Mutational analysis of a minibinder against GDP-mannose 4,6-dehydratase

A protein surface that mixes hydrocarbon with charge poses a double problem for a binder, which must cover the nonpolar side chains without stranding the neighbouring polar groups away from water. The site examined here, on GDP-mannose 4,6-dehydratase from an uncultured Desulfovibrio species, was of this kind. Alanine, isoleucine and phenylalanine side chains on a helix and an adjacent strand lay among acidic and basic residues, next to a loop with exposed backbone. All structures and binding outcomes described here were predicted by computation, and none came from an assay.

Target sequence, possibly a single domain of the enzyme: MTHTLLVTGGAGFIGSAVVREVLAASAWRVVNVDKLTYSGNPASLTDVADSPRYHFIQADIADAAAMRAAFEIFEPDAVMHLAAESHVDRSIDSPAAFLETNVRGTFILLEEARRYWKSLLATAPAKARDFRFHHISTDEVFGDLPLDRPELRF

Starting minibinder, 63 residues: NNRPRISREELAVIRALQRMQARRIRDRIRATSDRGKKRRLRAQLADLNAIFDDKLAIYEAQQ

Structure prediction before any mutation:
Amino acid sequence: MTHTLLVTGGAGFIGSAVVREVLAASAWRVVNVDKLTYSGNPASLTDVADSPRYHFIQADIADAAAMRAAFEIFEPDAVMHLAAESHVDRSIDSPAAFLETNVRGTFILLEEARRYWKSLLATAPAKARDFRFHHISTDEVFGDLPLDRPELRF
Amino acid sequence: NNRPRISREELAVIRALQRMQARRIRDRIRATSDRGKKRRLRAQLADLNAIFDDKLAIYEAQQ
């Protein structure tokens, strides 16, 4: 049975390292959801983007219909949500827009993950029991926090 | 029946997602002359279609 990791923000600095490590160190499938507008794969992932176990879905996590479809189709065993990286230009432009994008997007992603988890309770209880949602911030990674930091269980 | 049903709108989104993703992979296959990369991308496309086809068969049977 192939396990699937759904990663959001997988084209960013931290997320690309996660994608690369999971593909190299495991047999897991990685589904990378990112809003990127690049024509093609991000430069940070060019070495792994043609892997048979890698899939890129260009979507906004605030798009509930797209995220619901991704959960229904890929049935991930775990979700790793990487917060969007901040840049000085983004914070100067609009703090309110930055907060709405990150907070609202995280809320919608969590709501769709919970809806999916409830569906797993009915169809695959063992998978529901083992399902993990990891929200990773830059501070947690750079603060020498291990990947075993608190995870959300539903 | 414990299995959740999927709406027609949700099914349409799933079909659109499959078409878009398969098209991206096919375009990447056409864009490279590297035999190894073509082989890996064909396997990626096959994996994508297998995932979608299994789910679509279930959902279409519910319609």
């Amino acid at each position: 049975m192939t396990h699937t990791l759904l990663v959001t923000g997988g084209a960013g600095f931290i997320g690309s390292a996660v994608v690369r490590e999971v593909l190299a160190a495991s047999a897991w499938r990685v589904v990378n959801v990112d809003k990127l507008t690049y024509s093609g794969n991000p430069a940070s992932l060019t070495d792994v983007a043609d892997s048979p176990r890698y899939h890129f879905i260009q979507a906004d996590i605030a798009d509930a219909a797209a995220m619901r479809a991704a959960f229904e189709i890929f049935e991930p065993d775990a979700v790793m949500h990487l917060a969007a990286e901040s840049h000085v230009d983004r914070s100067i432009d609009s703090p309110a827009a930055f907060l709405e994008t990150n907070v609202r997007g995280t809320f919608i992603l969590l709501e769709e993950a919970r809806r999916y988890w409830k569906s797993l309770l009915a169809t695959a209880p063992a998978k529901a029991r083992d399902f993990r949602f990891h929200h990773i911030s830059t501070d947690e990674v750079f603060g020498d926090l291990p990947l075993d930091r608190p995870e959300l269980r539903f | 029946n414990n299995r959740p049903r999927i709406s027609r709108e949700e099914l349409a989104v799933i079909r659109a997602l499959q078409r878009m993703q398969a098209r991206r992979i096919r375009d990447r296959i056409r864009a490279t002359s590297d035999r190894g990369k073509k082989r890996r991308l064909r396997a990626q496309l096959a994996d994508l279609n297998a995932i979608f086809d299994d789910k679509l068969a279930i959902y279409e049977a519910q319609q």

In the starting model, the binder's first helix ran across target A65, A69, I73, I57 and F56. Its second helix reached from the target loop around D50 and P52, past H55 and R29, to I73, F74 and E75. Each design was made from the best one so far, termed the incumbent, and compared with it. All mutations were in the binder.

(1) I14L ranked better than the starting design. On the first helix, leucine lay against target A69 and I73, just as isoleucine had, while binder F52 lost its contact with target F74. Leucine has the higher helix propensity, which may have helped, but the contacts did not explain the gain. This design became the incumbent.

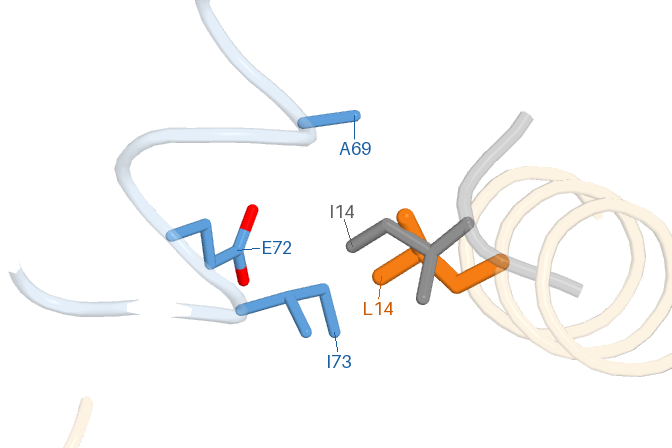
Binder mutation I14L beside target A69, E72 and I73, with the old side chain in gray, the new one in orange and target residues in blue. Each close-up shows one of several predicted models, with close polar atoms joined by dashes; some don't hold up in repeat predictions, and the text doesn't count them.

(2) Q21M was predicted to improve binding. The glutamine, further along the first helix, had rested on target I57, whereas methionine reached both I57 and F74. Binder F52 also regained its contact with F74. A flexible, nonpolar side chain probably suited this hydrophobic patch better than an amide, which is costly to remove from water. The mutation was carried forward with I14L.

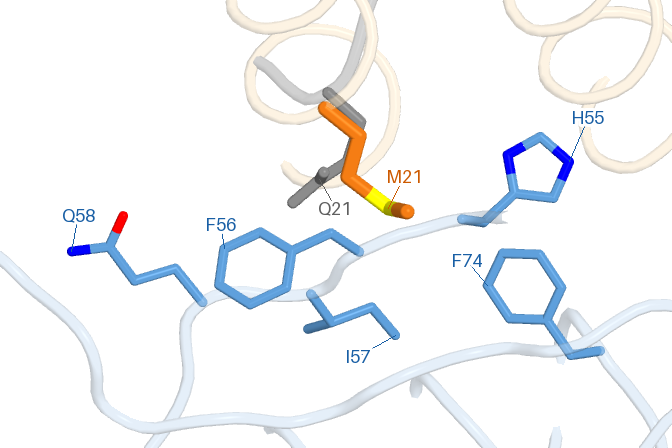
Binder mutation Q21M with target H55, F56, I57, Q58 and F74.

(3) With R24M, predicted affinity was lower. Both side chains lay against target F56, so no lost contact accounted for the result. Arginine's guanidinium group can interact favourably with aromatic rings and nearby polar groups, and methionine may have been a poor substitute for that chemistry. R24 was retained.

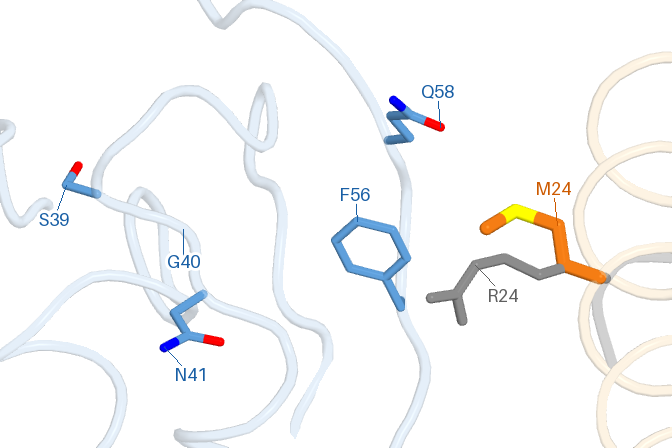
Binder mutation R24M with target S39, G40, N41, F56 and Q58.

(4) A43E left the ranking essentially unchanged. Glutamate at this second-helix position touched target P52 as alanine had, and binder R40 gained a contact with the same proline. Proline offers a carboxylate no charged partner, so the longer side chain presumably had little to add. The incumbent stood.

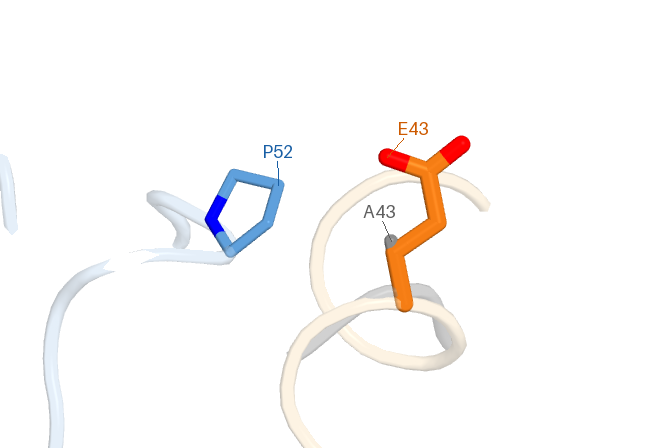
Binder mutation A43E next to target P52.

(5) E10R+Q18R+R19E+A43E produced a predicted gain. Binder E10, paired with target R68 in the starting model, had no persistent contact in the incumbent. Arginine in its place formed a salt bridge with target E72 and lay against R68, despite their like charges. Positions 18 and 19 made no lasting contact before or after, E43 stayed on target P52, and binder F52 again lost target F74. The new salt bridge was a possible contributor, and A43E alone had been neutral, but no single mutation could be credited. The whole set passed into the new incumbent.

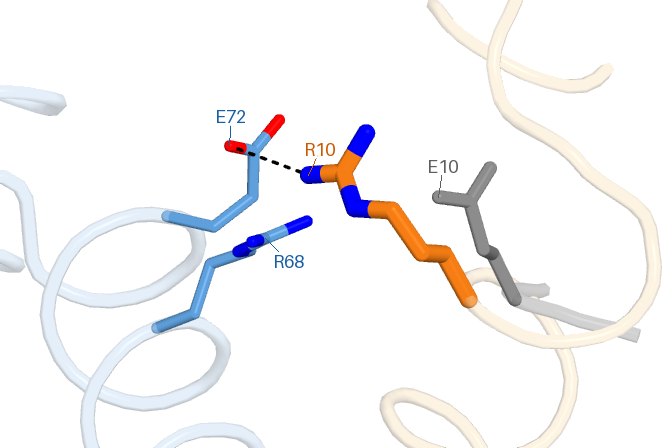
Binder mutation E10R with target R68 and E72.

(6) I51L was indistinguishable from the incumbent by the score. Isoleucine on the second helix had contacted target R29, I73 and F74. Leucine kept R29 and F74 but lost I73, while binder V13 gained a contact with target A65. The patch apparently accommodated either aliphatic shape, and the mutation was not adopted.

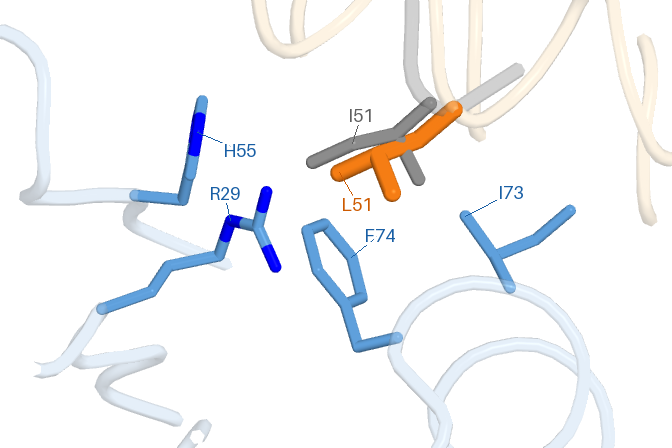
Binder mutation I51L among target R29, H55, I73 and F74.

(7) K38R brought neither a predicted gain nor a loss. This second-helix position had no sustained contact with the target as lysine or as arginine, and the exchange preserved its charge. Lysine was kept.

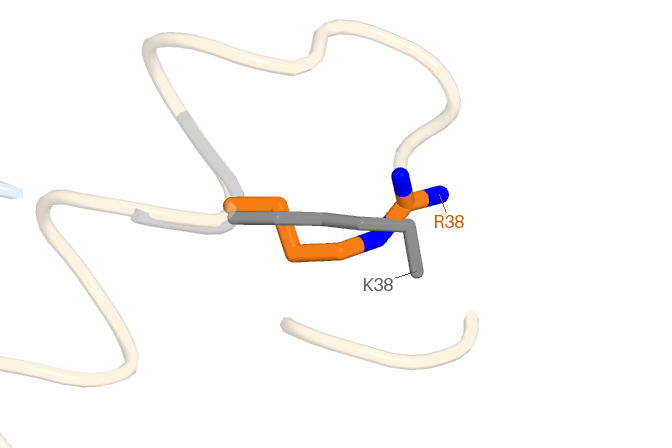
Binder mutation K38R, with no target residue near enough to be drawn.

(8) R24H+R28Q+K37H+Q44Y ranked far worse, and the complex could no longer be modelled with confidence. In the incumbent, binder R24 lay on target F56 and hydrogen-bonded to Q58, binder R28 bonded to the backbone of target A49, and binder K37 touched target D50. Binder Q44 hydrogen-bonded to the backbone of target A49, S51 and Y54 while resting against P52 and Y54. A bulky tyrosine would be unlikely to reproduce that amide network, and replacing R24 had already proved unfavourable once. Either might have contributed, but the effects could not be separated, and the design was discarded.

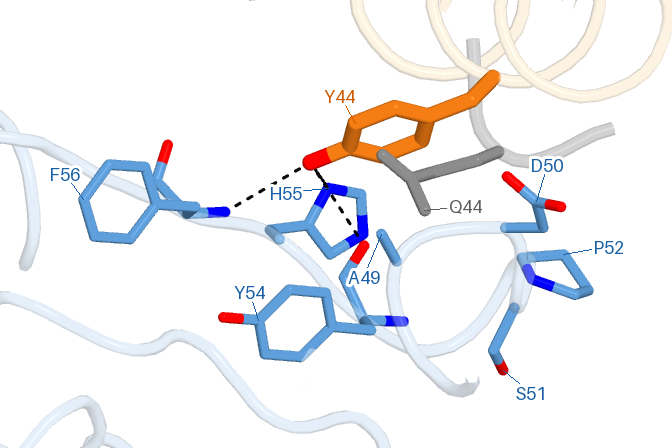
Binder mutation Q44Y with target A49, D50, S51, P52, Y54, H55 and F56.

(9) For A61E, predicted affinity was about the same. The position lay near the end of the second helix, where neither alanine nor glutamate engaged the target consistently. The added charge probably faced solvent, and the incumbent was unchanged.

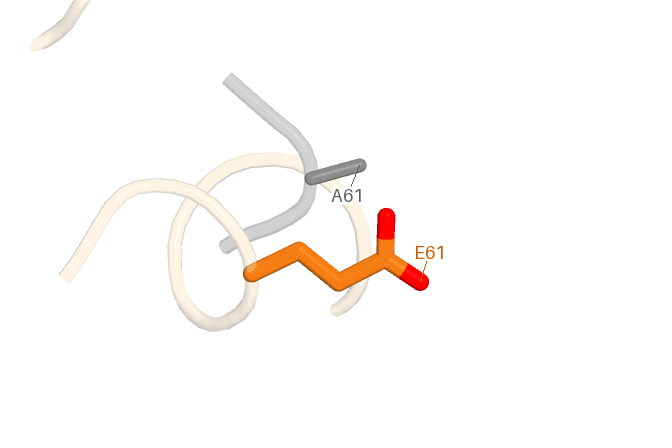
Binder mutation A61E, with the old binder superposed on the new pose and no target residue close enough to show.

(10) L14W ranked level with the incumbent. Tryptophan preserved leucine's contacts with target A69 and I73 and extended to E72, with which it also formed a hydrogen bond. There was evidently room for a large ring in the model, but the additional contact brought no predicted benefit, perhaps because water already served the glutamate well. Leucine remained.

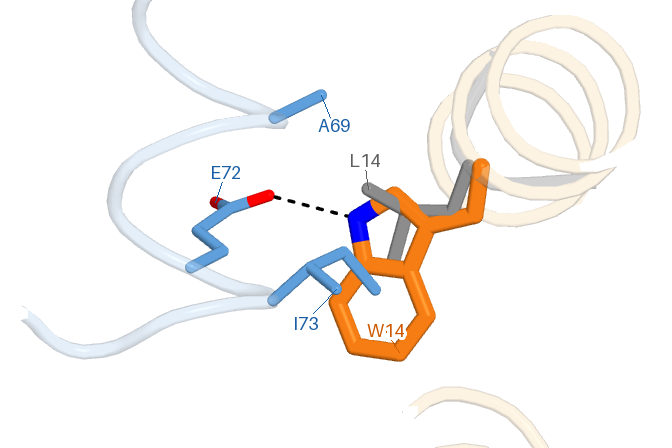
Binder mutation L14W with target A69, E72 and I73.

(11) L14V+R28V+L41E+F52D caused a large predicted loss, leaving no reliable binding pose. In the incumbent, binder L14 covered target A69 and I73, binder R28 bonded to the target A49 backbone, binder L41 touched target D50, and binder F52 lay on target I73. Had that arrangement held, E41 would have faced another carboxylate and D52 would have pressed a charge against hydrocarbon. The valines, which are poor helix formers, could also have weakened the first helix. These explanations were not tested individually, and none of the mutations was kept.

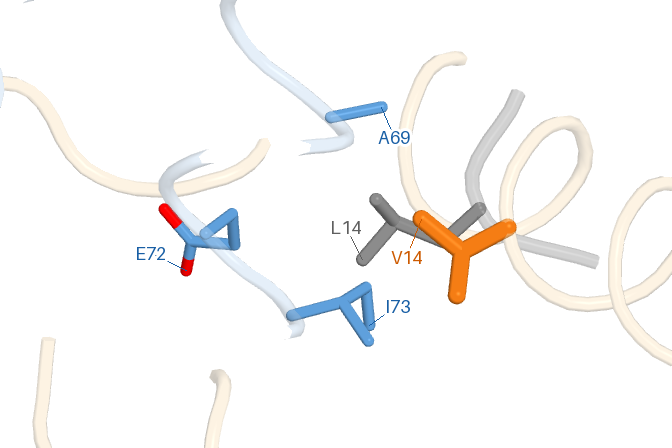
Binder mutation L14V beside target A69, E72 and I73, with the variant superposed on the earlier design's pose.

(12) R28M made no appreciable difference to predicted binding. Methionine on the first helix still rested against target A49 but lacked arginine's hydrogen bond to its backbone. That bond therefore seemed dispensable, at least while the rest of the interface was intact. The incumbent kept its arginine.

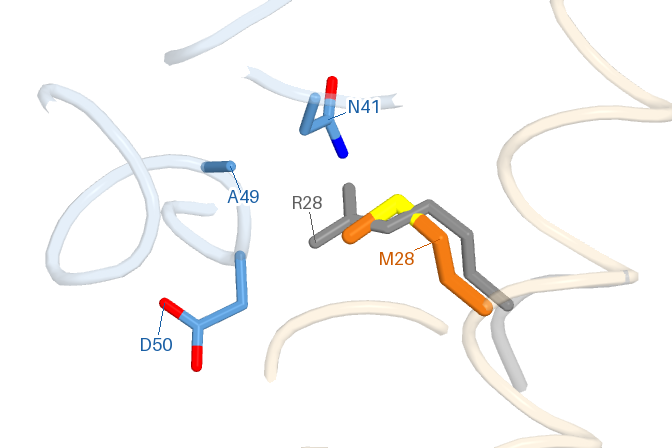
Binder mutation R28M with target N41, A49 and D50.

(13) L14A was neither superior nor inferior by the score. Alanine retained the contact with target I73 and gave up A69, while binder V13 and F52 picked up target A65 and F74, respectively. Those adjustments may have offset the smaller side chain. Since alanine, leucine and tryptophan all ranked alike, size did not appear decisive here, and the earlier gain over isoleucine might have reflected relief from β-branching in a helix. L14 was retained.

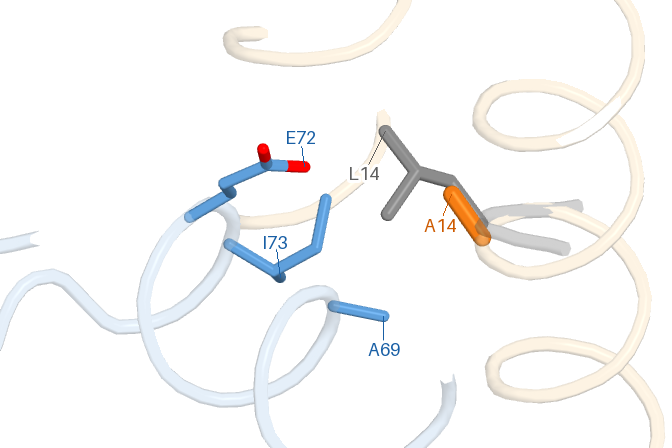
Binder mutation L14A with target A69, E72 and I73.

(14) R10L+L17I+D47E+K55L was predicted to impair binding severely, and no dependable placement of the binder emerged. The set altered the binder residues in the incumbent's R10, D47 and K55 salt bridges, whose target partners were E72, R29 and E75, respectively. D47 had also hydrogen-bonded to target H55, and K55 had bonded to the target E72 backbone and lain across I73. Binder L17 had covered target I57 and A69. The leucines could not form ion pairs, while the longer acid and the β-branched isoleucine may have fitted poorly. The loss belonged to the set as a whole, which was rejected.

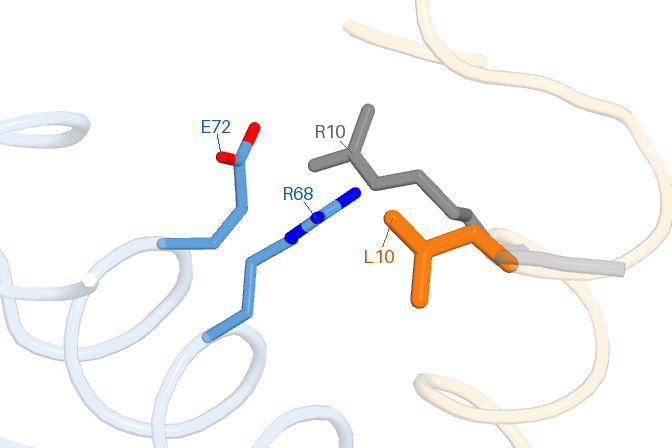
Binder mutation R10L near target R68 and E72, with the variant overlaid on the earlier design's pose.

(15) Predicted affinity held steady with K37N. Lysine on the second helix had touched target D50 without forming a salt bridge, and asparagine kept that contact. A positive charge appeared unnecessary here, perhaps because binder R40 already paired with the aspartate. The incumbent stood.

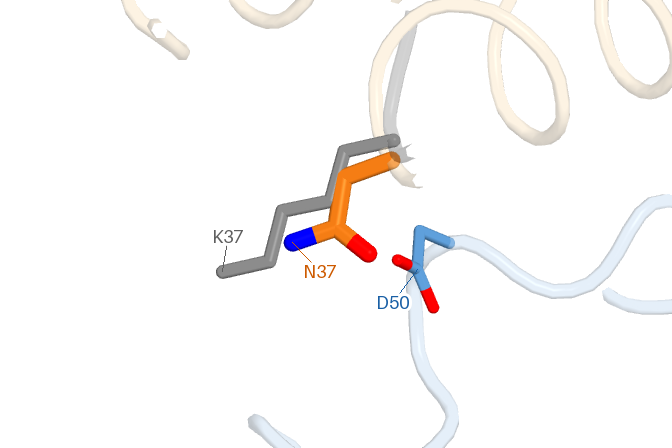
Binder mutation K37N beside target D50.

(16) R10E+V13G+R28M+K38R ranked about equal to the incumbent. Binder E10 gave up the salt bridge with target E72 and only grazed R68, and glycine lost the marginal contacts of binder V13 with target A65 and A69. Binder M28 brushed target A49 without a hydrogen bond, and position 38 remained uninvolved. Unless opposing effects cancelled, these interactions mattered little, which cautioned against attributing the gain in design 5 to the R10 salt bridge alone. The set was not adopted.

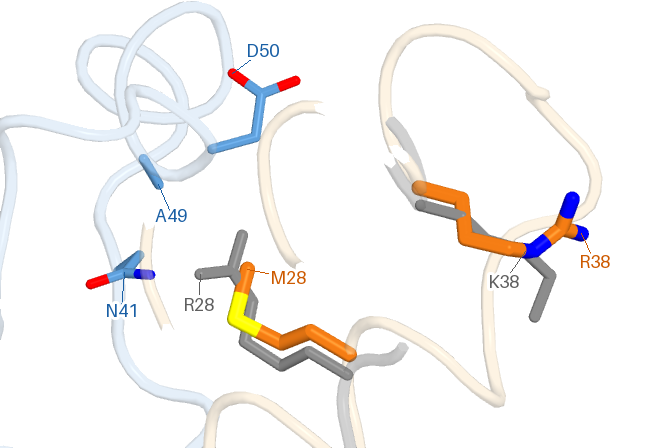
Binder mutations R28M and K38R, shown with target N41, A49 and D50.

The best design overall was design 5, which carried E10R+I14L+Q18R+R19E+Q21M+A43E. It ranked far better than the starting design, and its interface was predicted with confidence.

Final sequence: NNRPRISRERLAVLRALREMMARRIRDRIRATSDRGKKRRLREQLADLNAIFDDKLAIYEAQQ

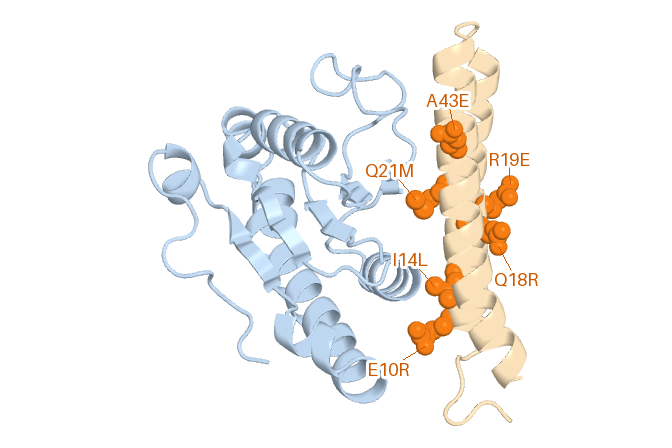
The whole final complex, with the target in pale blue, the binder in pale orange and side chains that differ from the start as orange spheres.

Taken together, the predictions favoured nonpolar coverage of target I57, A69, I73 and F74, supplied by binder L14, L17, M21, L48, I51 and F52. Single mutations supported methionine over glutamine at binder position 21, leucine over isoleucine at 14, and arginine over methionine at 24, beside target F56 and Q58. Extra bulk at 14 brought no further predicted gain, and 51 accepted either leucine or isoleucine.

Around this core, the favoured model placed a binder amide, Q44, against the backbone of target A49, S51 and Y54, and a short acid, D47, against target R29 and H55. The basic binder residues R40 and K55 met target D50 and E75, and Y59 hydrogen-bonded to target E72. None of these was mutated alone, so their individual importance remained an inference. Binder positions 10, 13, 28, 37, 38, 43 and 61 appeared more permissive. The predictions argued for keeping R24 and avoiding combined changes that crowd the loop-binding amide, disturb the salt bridges together, or set acids against target D50 and the hydrophobic patch.